Interviewer: The binder covers a helical surface of an acyl-CoA dehydrogenase from Rhodospirillales, where positive charges sit alongside small and aromatic side chains.

The target is: MVGRSAVIRRQLTLAINAALGDETRYAAKLQAGGDFGAAKLAWAAIAEIRLALGSCASHDDDVYALHLGESLMDKRRDYLDLWDDPDGIGTSSFSRILDLVDSVT

The starting minibinder is: SEKKKEIAEKIEKLIKEKYGDEVKDFEAKILYDEDDDKYYSAAPPIPGHDYDDPKGKEVFKEIQKIVDEYNN

Co-folded model of the target and the binder:
């Protein structure tokens, strides 16, 4: 029998994967359209978000969302230290994923 | 789908031809957008061979040509 925390984590993971699919489509279209500056920002944010997800894979279900939120905030800081993102191209990807995490914490 | 597999295989062959052992475990990612009725390459730039690198730009153009063969 699956516990409540495991169900919440599974639903959160599905929602995050769907949102990353949308962000990947956006990055792919920027790339195809030759907007390489914006494409680099979009891909860089996606890469940092995936690193945060990987770093949290081993946490217990009941603390998963809390630790993921912390890791995402750390990776967003790393992203902003490296990239000038005045139009919020990558920052909006972080905000979208963080909103999903906040919805269950 | 069969078209995504064909595009991916052609791109992976291209990457092996251009980079050989320098790039390992490359996996082409192809998406189909139903609203646009188009295929897109959804793989990020290869590290060290992005859009600003002359060889990376050449390879990107060849990837786009492969994808364009499957779009109207």

How do they meet?

Designer: The binder's strands and loops lie across the target's R25, K29, Q31 and A32, reaching F36, K40 and W43. All structures and binding effects here are computed, not measured.

Interviewer: What happens with L31D and P45M together?

Designer: Predicted affinity decreases sharply. The binder's strand residue L31 originally rests against target R25, and its loop residue P45 against target W43. Afterwards there is no reliable pose, and either replacement could be responsible.

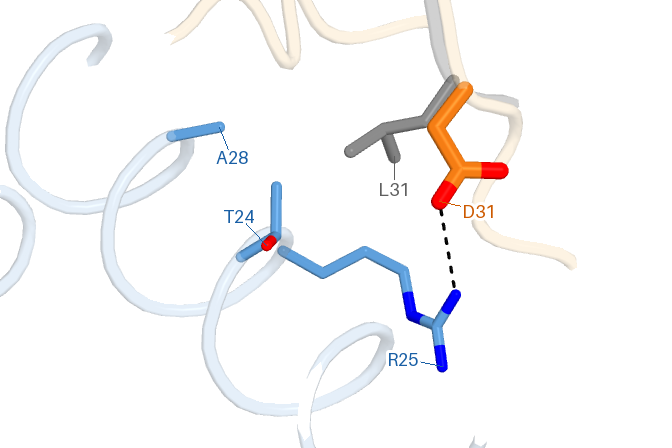
L31D beside target T24, R25 and A28, with the old side chain gray, the new one orange and target residues blue. Here and below, any dashes link polar atoms that lie close in one sampled model; the discussion ignores those that don't recur across predictions.

Interviewer: And S41L, on the second strand?

Designer: Computed binding goes up, and this becomes the working design. Serine's backbone hydrogen bond to target Q31 gives way to leucine's light touch on A28 and Q31. Binder D52 and F60 gain contacts with target F36 and A32, while others lapse, including binder P45 against W43. Leucine may settle the binder differently.

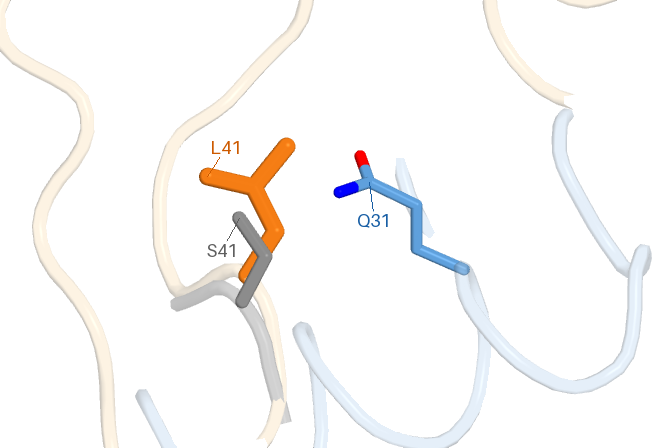
S41L beside target Q31.

Interviewer: What about K18E?

Designer: Predicted affinity is essentially unchanged, so the replacement is not kept. Neither side chain on this first binder helix steadily touches the target, which probably explains why reversing the charge matters little.

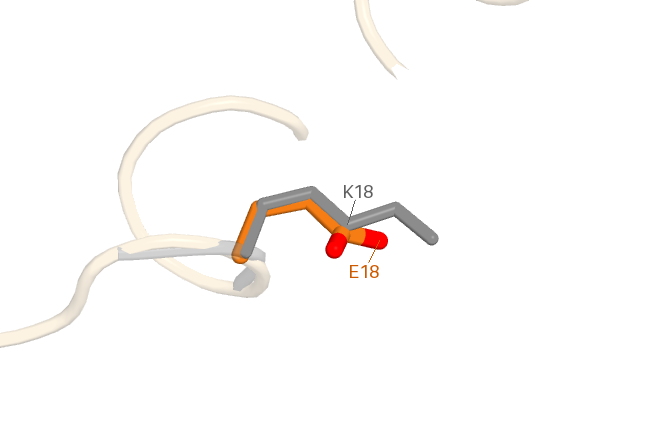
K18E, with no target residue close enough to draw.

Interviewer: Suppose L31V comes with P44L?

Designer: Computed binding goes down a long way. Valine still meets target R25, and the loop's new leucine still meets W43, but binder A43 loses its backbone hydrogen bond to Q31. Removing a rigid proline could reshape the loop, though this pair cannot separate the effects.

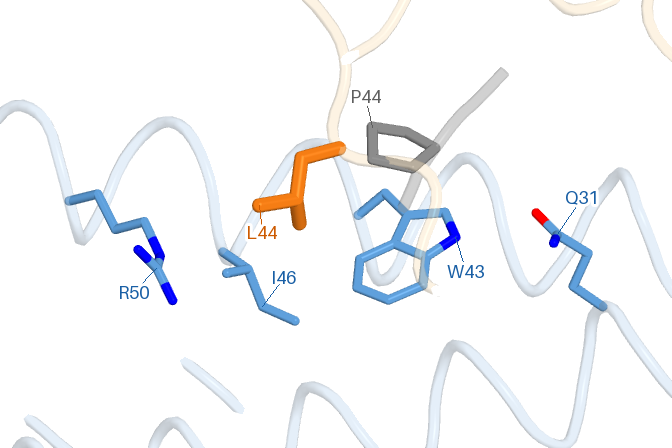
P44L among target Q31, W43, I46 and R50.

Interviewer: And L31A alone?

Designer: Predicted affinity decreases. Alanine only grazes target R25, and binder D33 loses its salt bridge to that arginine. Leucine's longer nonpolar side chain may hold the arginine's stem in place for that pairing.

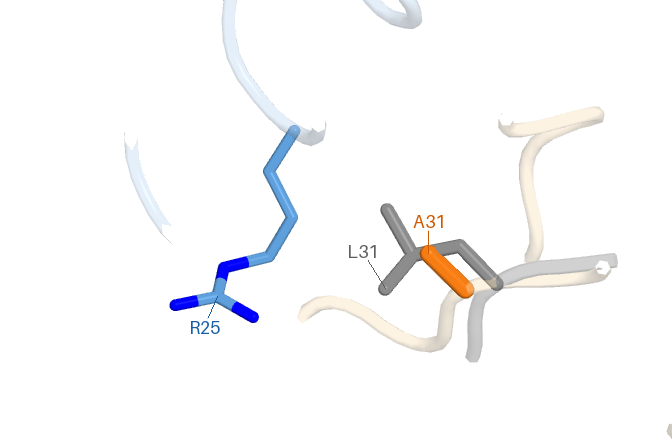
L31A beside target R25.

Interviewer: How does P44Q fare?

Designer: Computed binding goes down steeply. Glutamine keeps proline's contact with target W43 and adds a hydrogen bond to R50, but binder D52 and F60 lose F36 and A32. Both designs replacing P44 retain the tryptophan contact, suggesting that proline also supplies a useful loop shape.

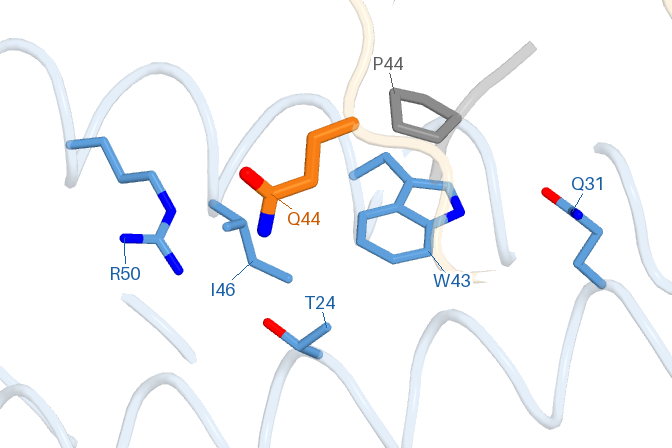
P44Q among target T24, Q31, W43, I46 and R50.

Interviewer: What does E62M do?

Designer: Predicted affinity stays about level, and the working design stands. Neither residue on the binder's second helix steadily contacts the target. Binder D52 and F60 again lose F36 and A32 while other contacts return, so those losses alone need not be costly.

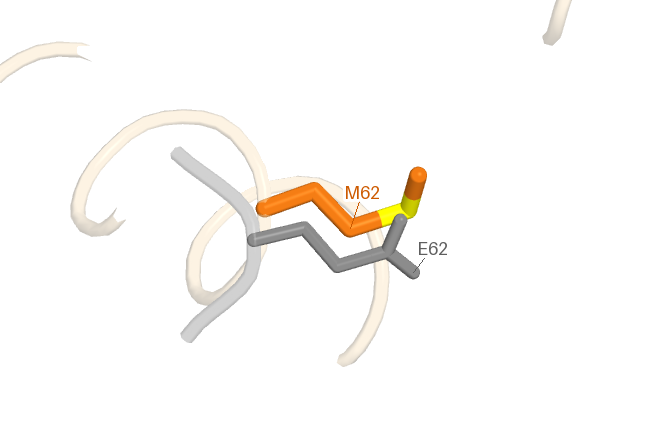
E62M, with no target residue near enough to show.

Interviewer: And L41I?

Designer: There is a large decrease in predicted affinity. Where leucine brushes target A28 and Q31, isoleucine makes a backbone hydrogen bond to Q31, but binder D33 loses its salt bridge with R25. The two are isomers, so branching next to the backbone may fit poorly here.

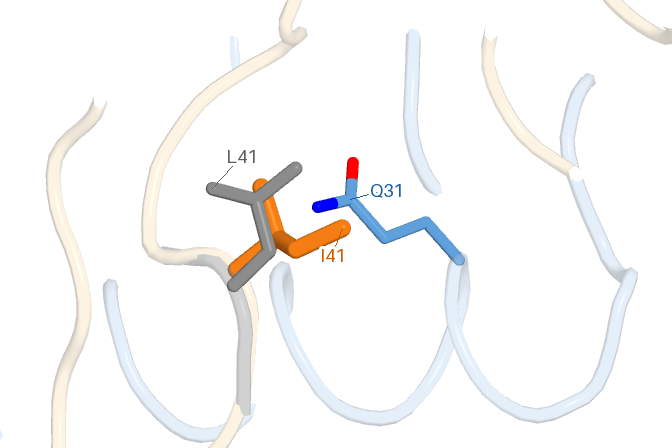
L41I beside target Q31.

Interviewer: What about D36Y with A42Y?

Designer: Computed binding goes down drastically. In the working design, binder D36 forms a salt bridge with target K29, and binder A42 lightly touches T24, A28 and W43. With two tyrosines in these loops, no dependable pose emerges. Lost charge, crowding or both could explain it.

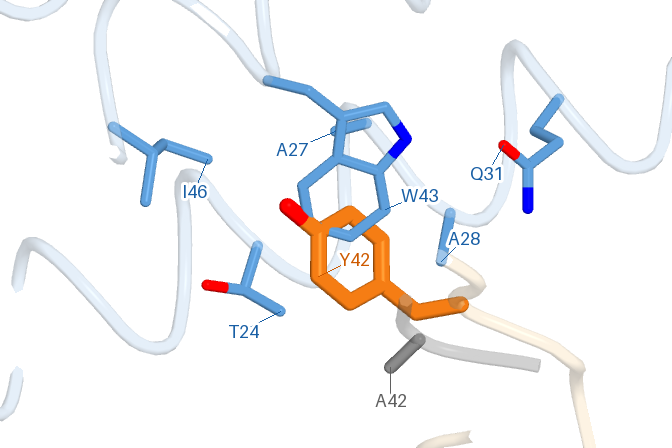
A42Y laid onto the earlier design's pose, among target T24, A27, A28, Q31, W43 and I46.

Interviewer: And Y51A?

Designer: Predicted affinity decreases. The loop's tyrosine lies against target Q31 and F36, whereas alanine reaches only F36. A broad ring probably covers this patch better than a methyl group.

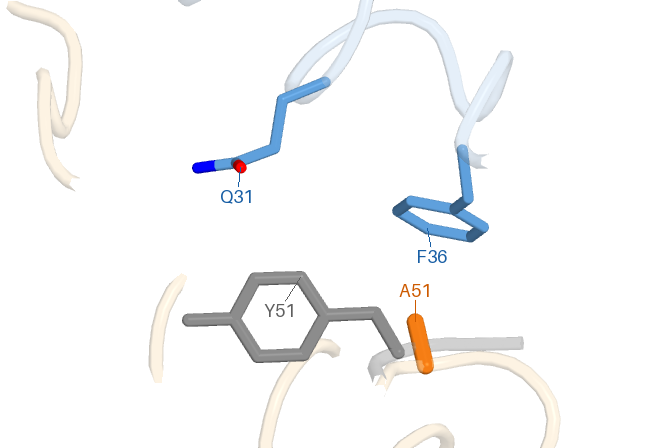
Y51A beside target Q31 and F36.

Interviewer: How about the binder's Y40M?

Designer: Computed binding goes down. This strand tyrosine covers target K29 and A32, while methionine shifts to A28 and K29, and binder D33 loses its R25 salt bridge. Tyrosine's shape may suit the space between the lysine's stem and the small alanine.

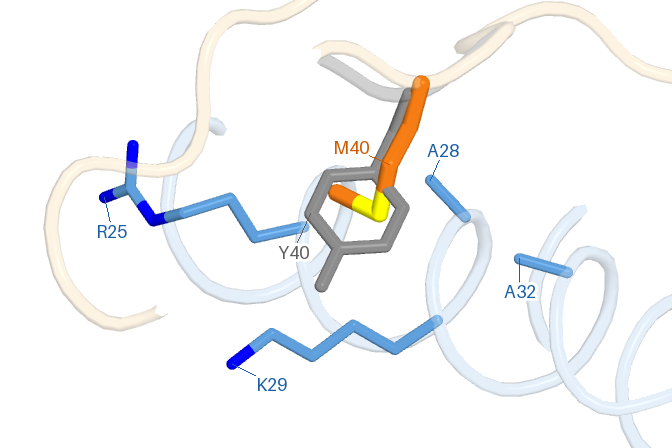
Y40M near target R25, A28, K29 and A32.

Interviewer: What comes of K16R with the binder's I46P?

Designer: Predicted affinity increases, and both join S41L in the working design. Neither the helix nor the loop position steadily touches the target, before or after, and binder D52 even loses its salt bridge to target K40. The contacts don't explain the gain. Proline might stiffen the loop, but neither replacement can be credited alone.

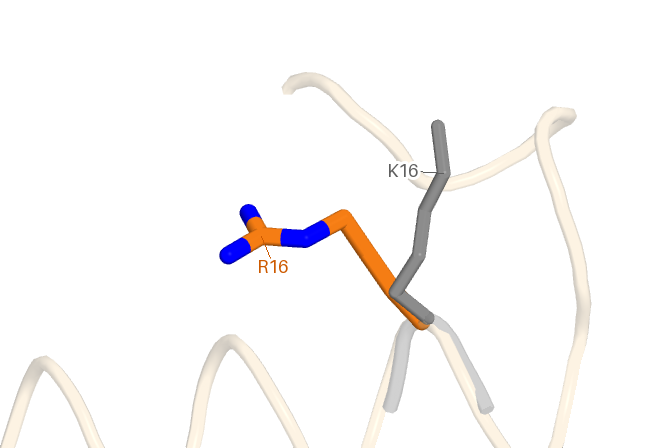
K16R, with no target residue within drawing range.

Interviewer: And L41N with A43S?

Designer: Computed binding goes down. Asparagine skims target A28 and Q31 as leucine does, and serine keeps alanine's backbone hydrogen bond to Q31. Both add polarity, but the contacts reveal no cause.

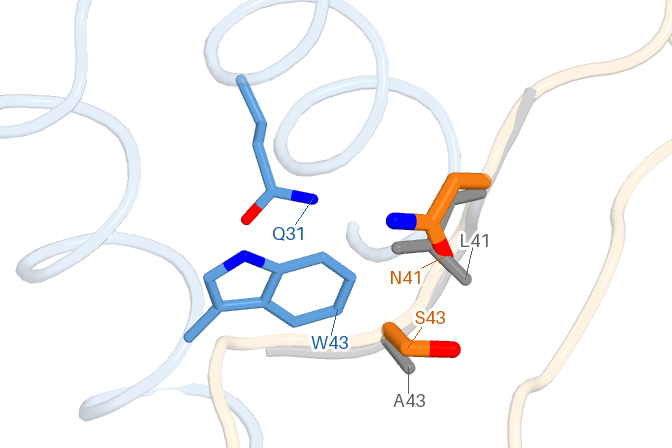
A43S and L41N near target Q31 and W43.

Interviewer: What about Y40W with F60Q?

Designer: Predicted affinity decreases. Tryptophan preserves tyrosine's contacts with target K29 and A32. On the second helix, phenylalanine spans target Q31, A32 and F36, while glutamine retains only F36. That lost coverage is a plausible cause, though tryptophan's bulk could contribute.

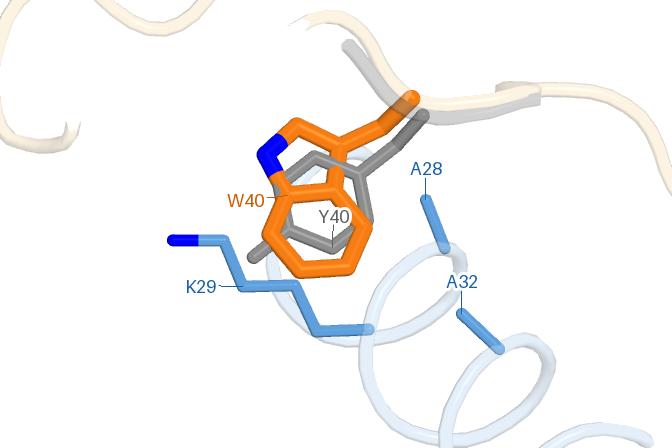
Y40W near target A28, K29 and A32.

Interviewer: And L41A?

Designer: Computed binding goes down by a wide margin. Alanine, like leucine, only brushes target A28 and Q31, so the contacts hardly explain it. Leucine's particular shape may support the binder's own strands.

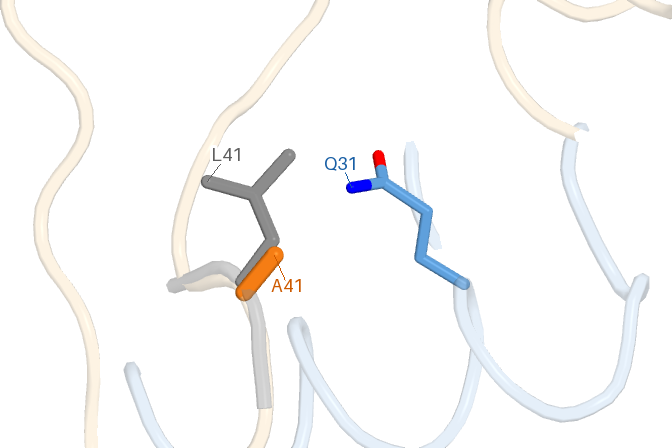
L41A beside target Q31.

Interviewer: How does L41K fare with Y51F?

Designer: Predicted affinity decreases greatly. Lysine keeps leucine's faint contacts, phenylalanine keeps tyrosine's with target Q31 and F36, and binder K57 gains F36. Added positive charge near an already positive surface may be unwelcome, but the missing hydroxyl could also matter.

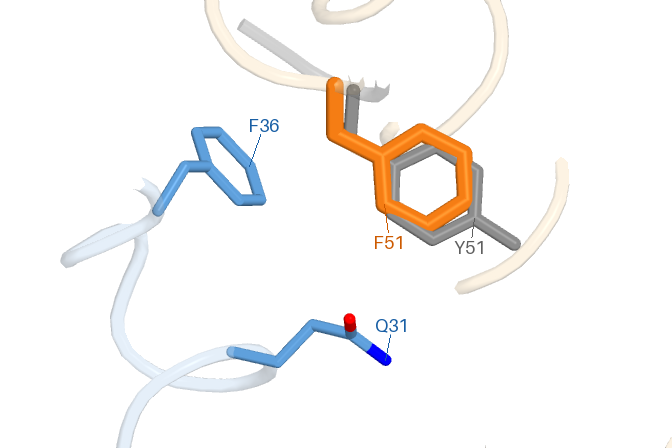
Y51F beside target Q31 and F36.

Interviewer: Which design is best overall?

Designer: The one carrying S41L, K16R and I46P. Its predicted affinity increases greatly over the start, and its modelled interface is confident.

Its sequence is: SEKKKEIAEKIEKLIREKYGDEVKDFEAKILYDEDDDKYYLAAPPPPGHDYDDPKGKEVFKEIQKIVDEYNN

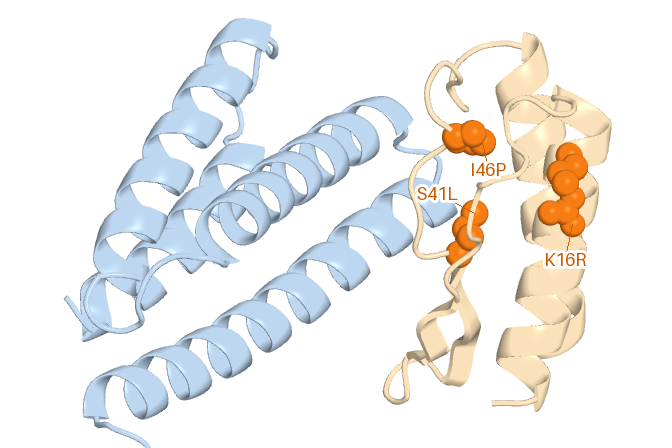
The final complex, with the target pale blue, the binder pale orange and side chains differing from the start as orange spheres.

Interviewer: So what does this target want from a binder?

Designer: The predictions favor acidic side chains facing its positive charges: binder D33 with target R25 and K29, D36 with K29, and D50 with K40. They favor nonpolar cover from binder L31 on target R25, Y40 on K29 and A32, and aromatic Y51 and F60 around Q31 and F36. In the binder's loop, they favor proline at 44 against target W43, with A43's backbone bonded to Q31 and perhaps a small residue at 42.

At binder position 41, leucine does best of those tried, despite its light contact. The predictions argue against shrinking L31, L41 or Y51, swapping Y40 for methionine, or trading L41 or P44 for a residue simply because it adds a hydrogen bond.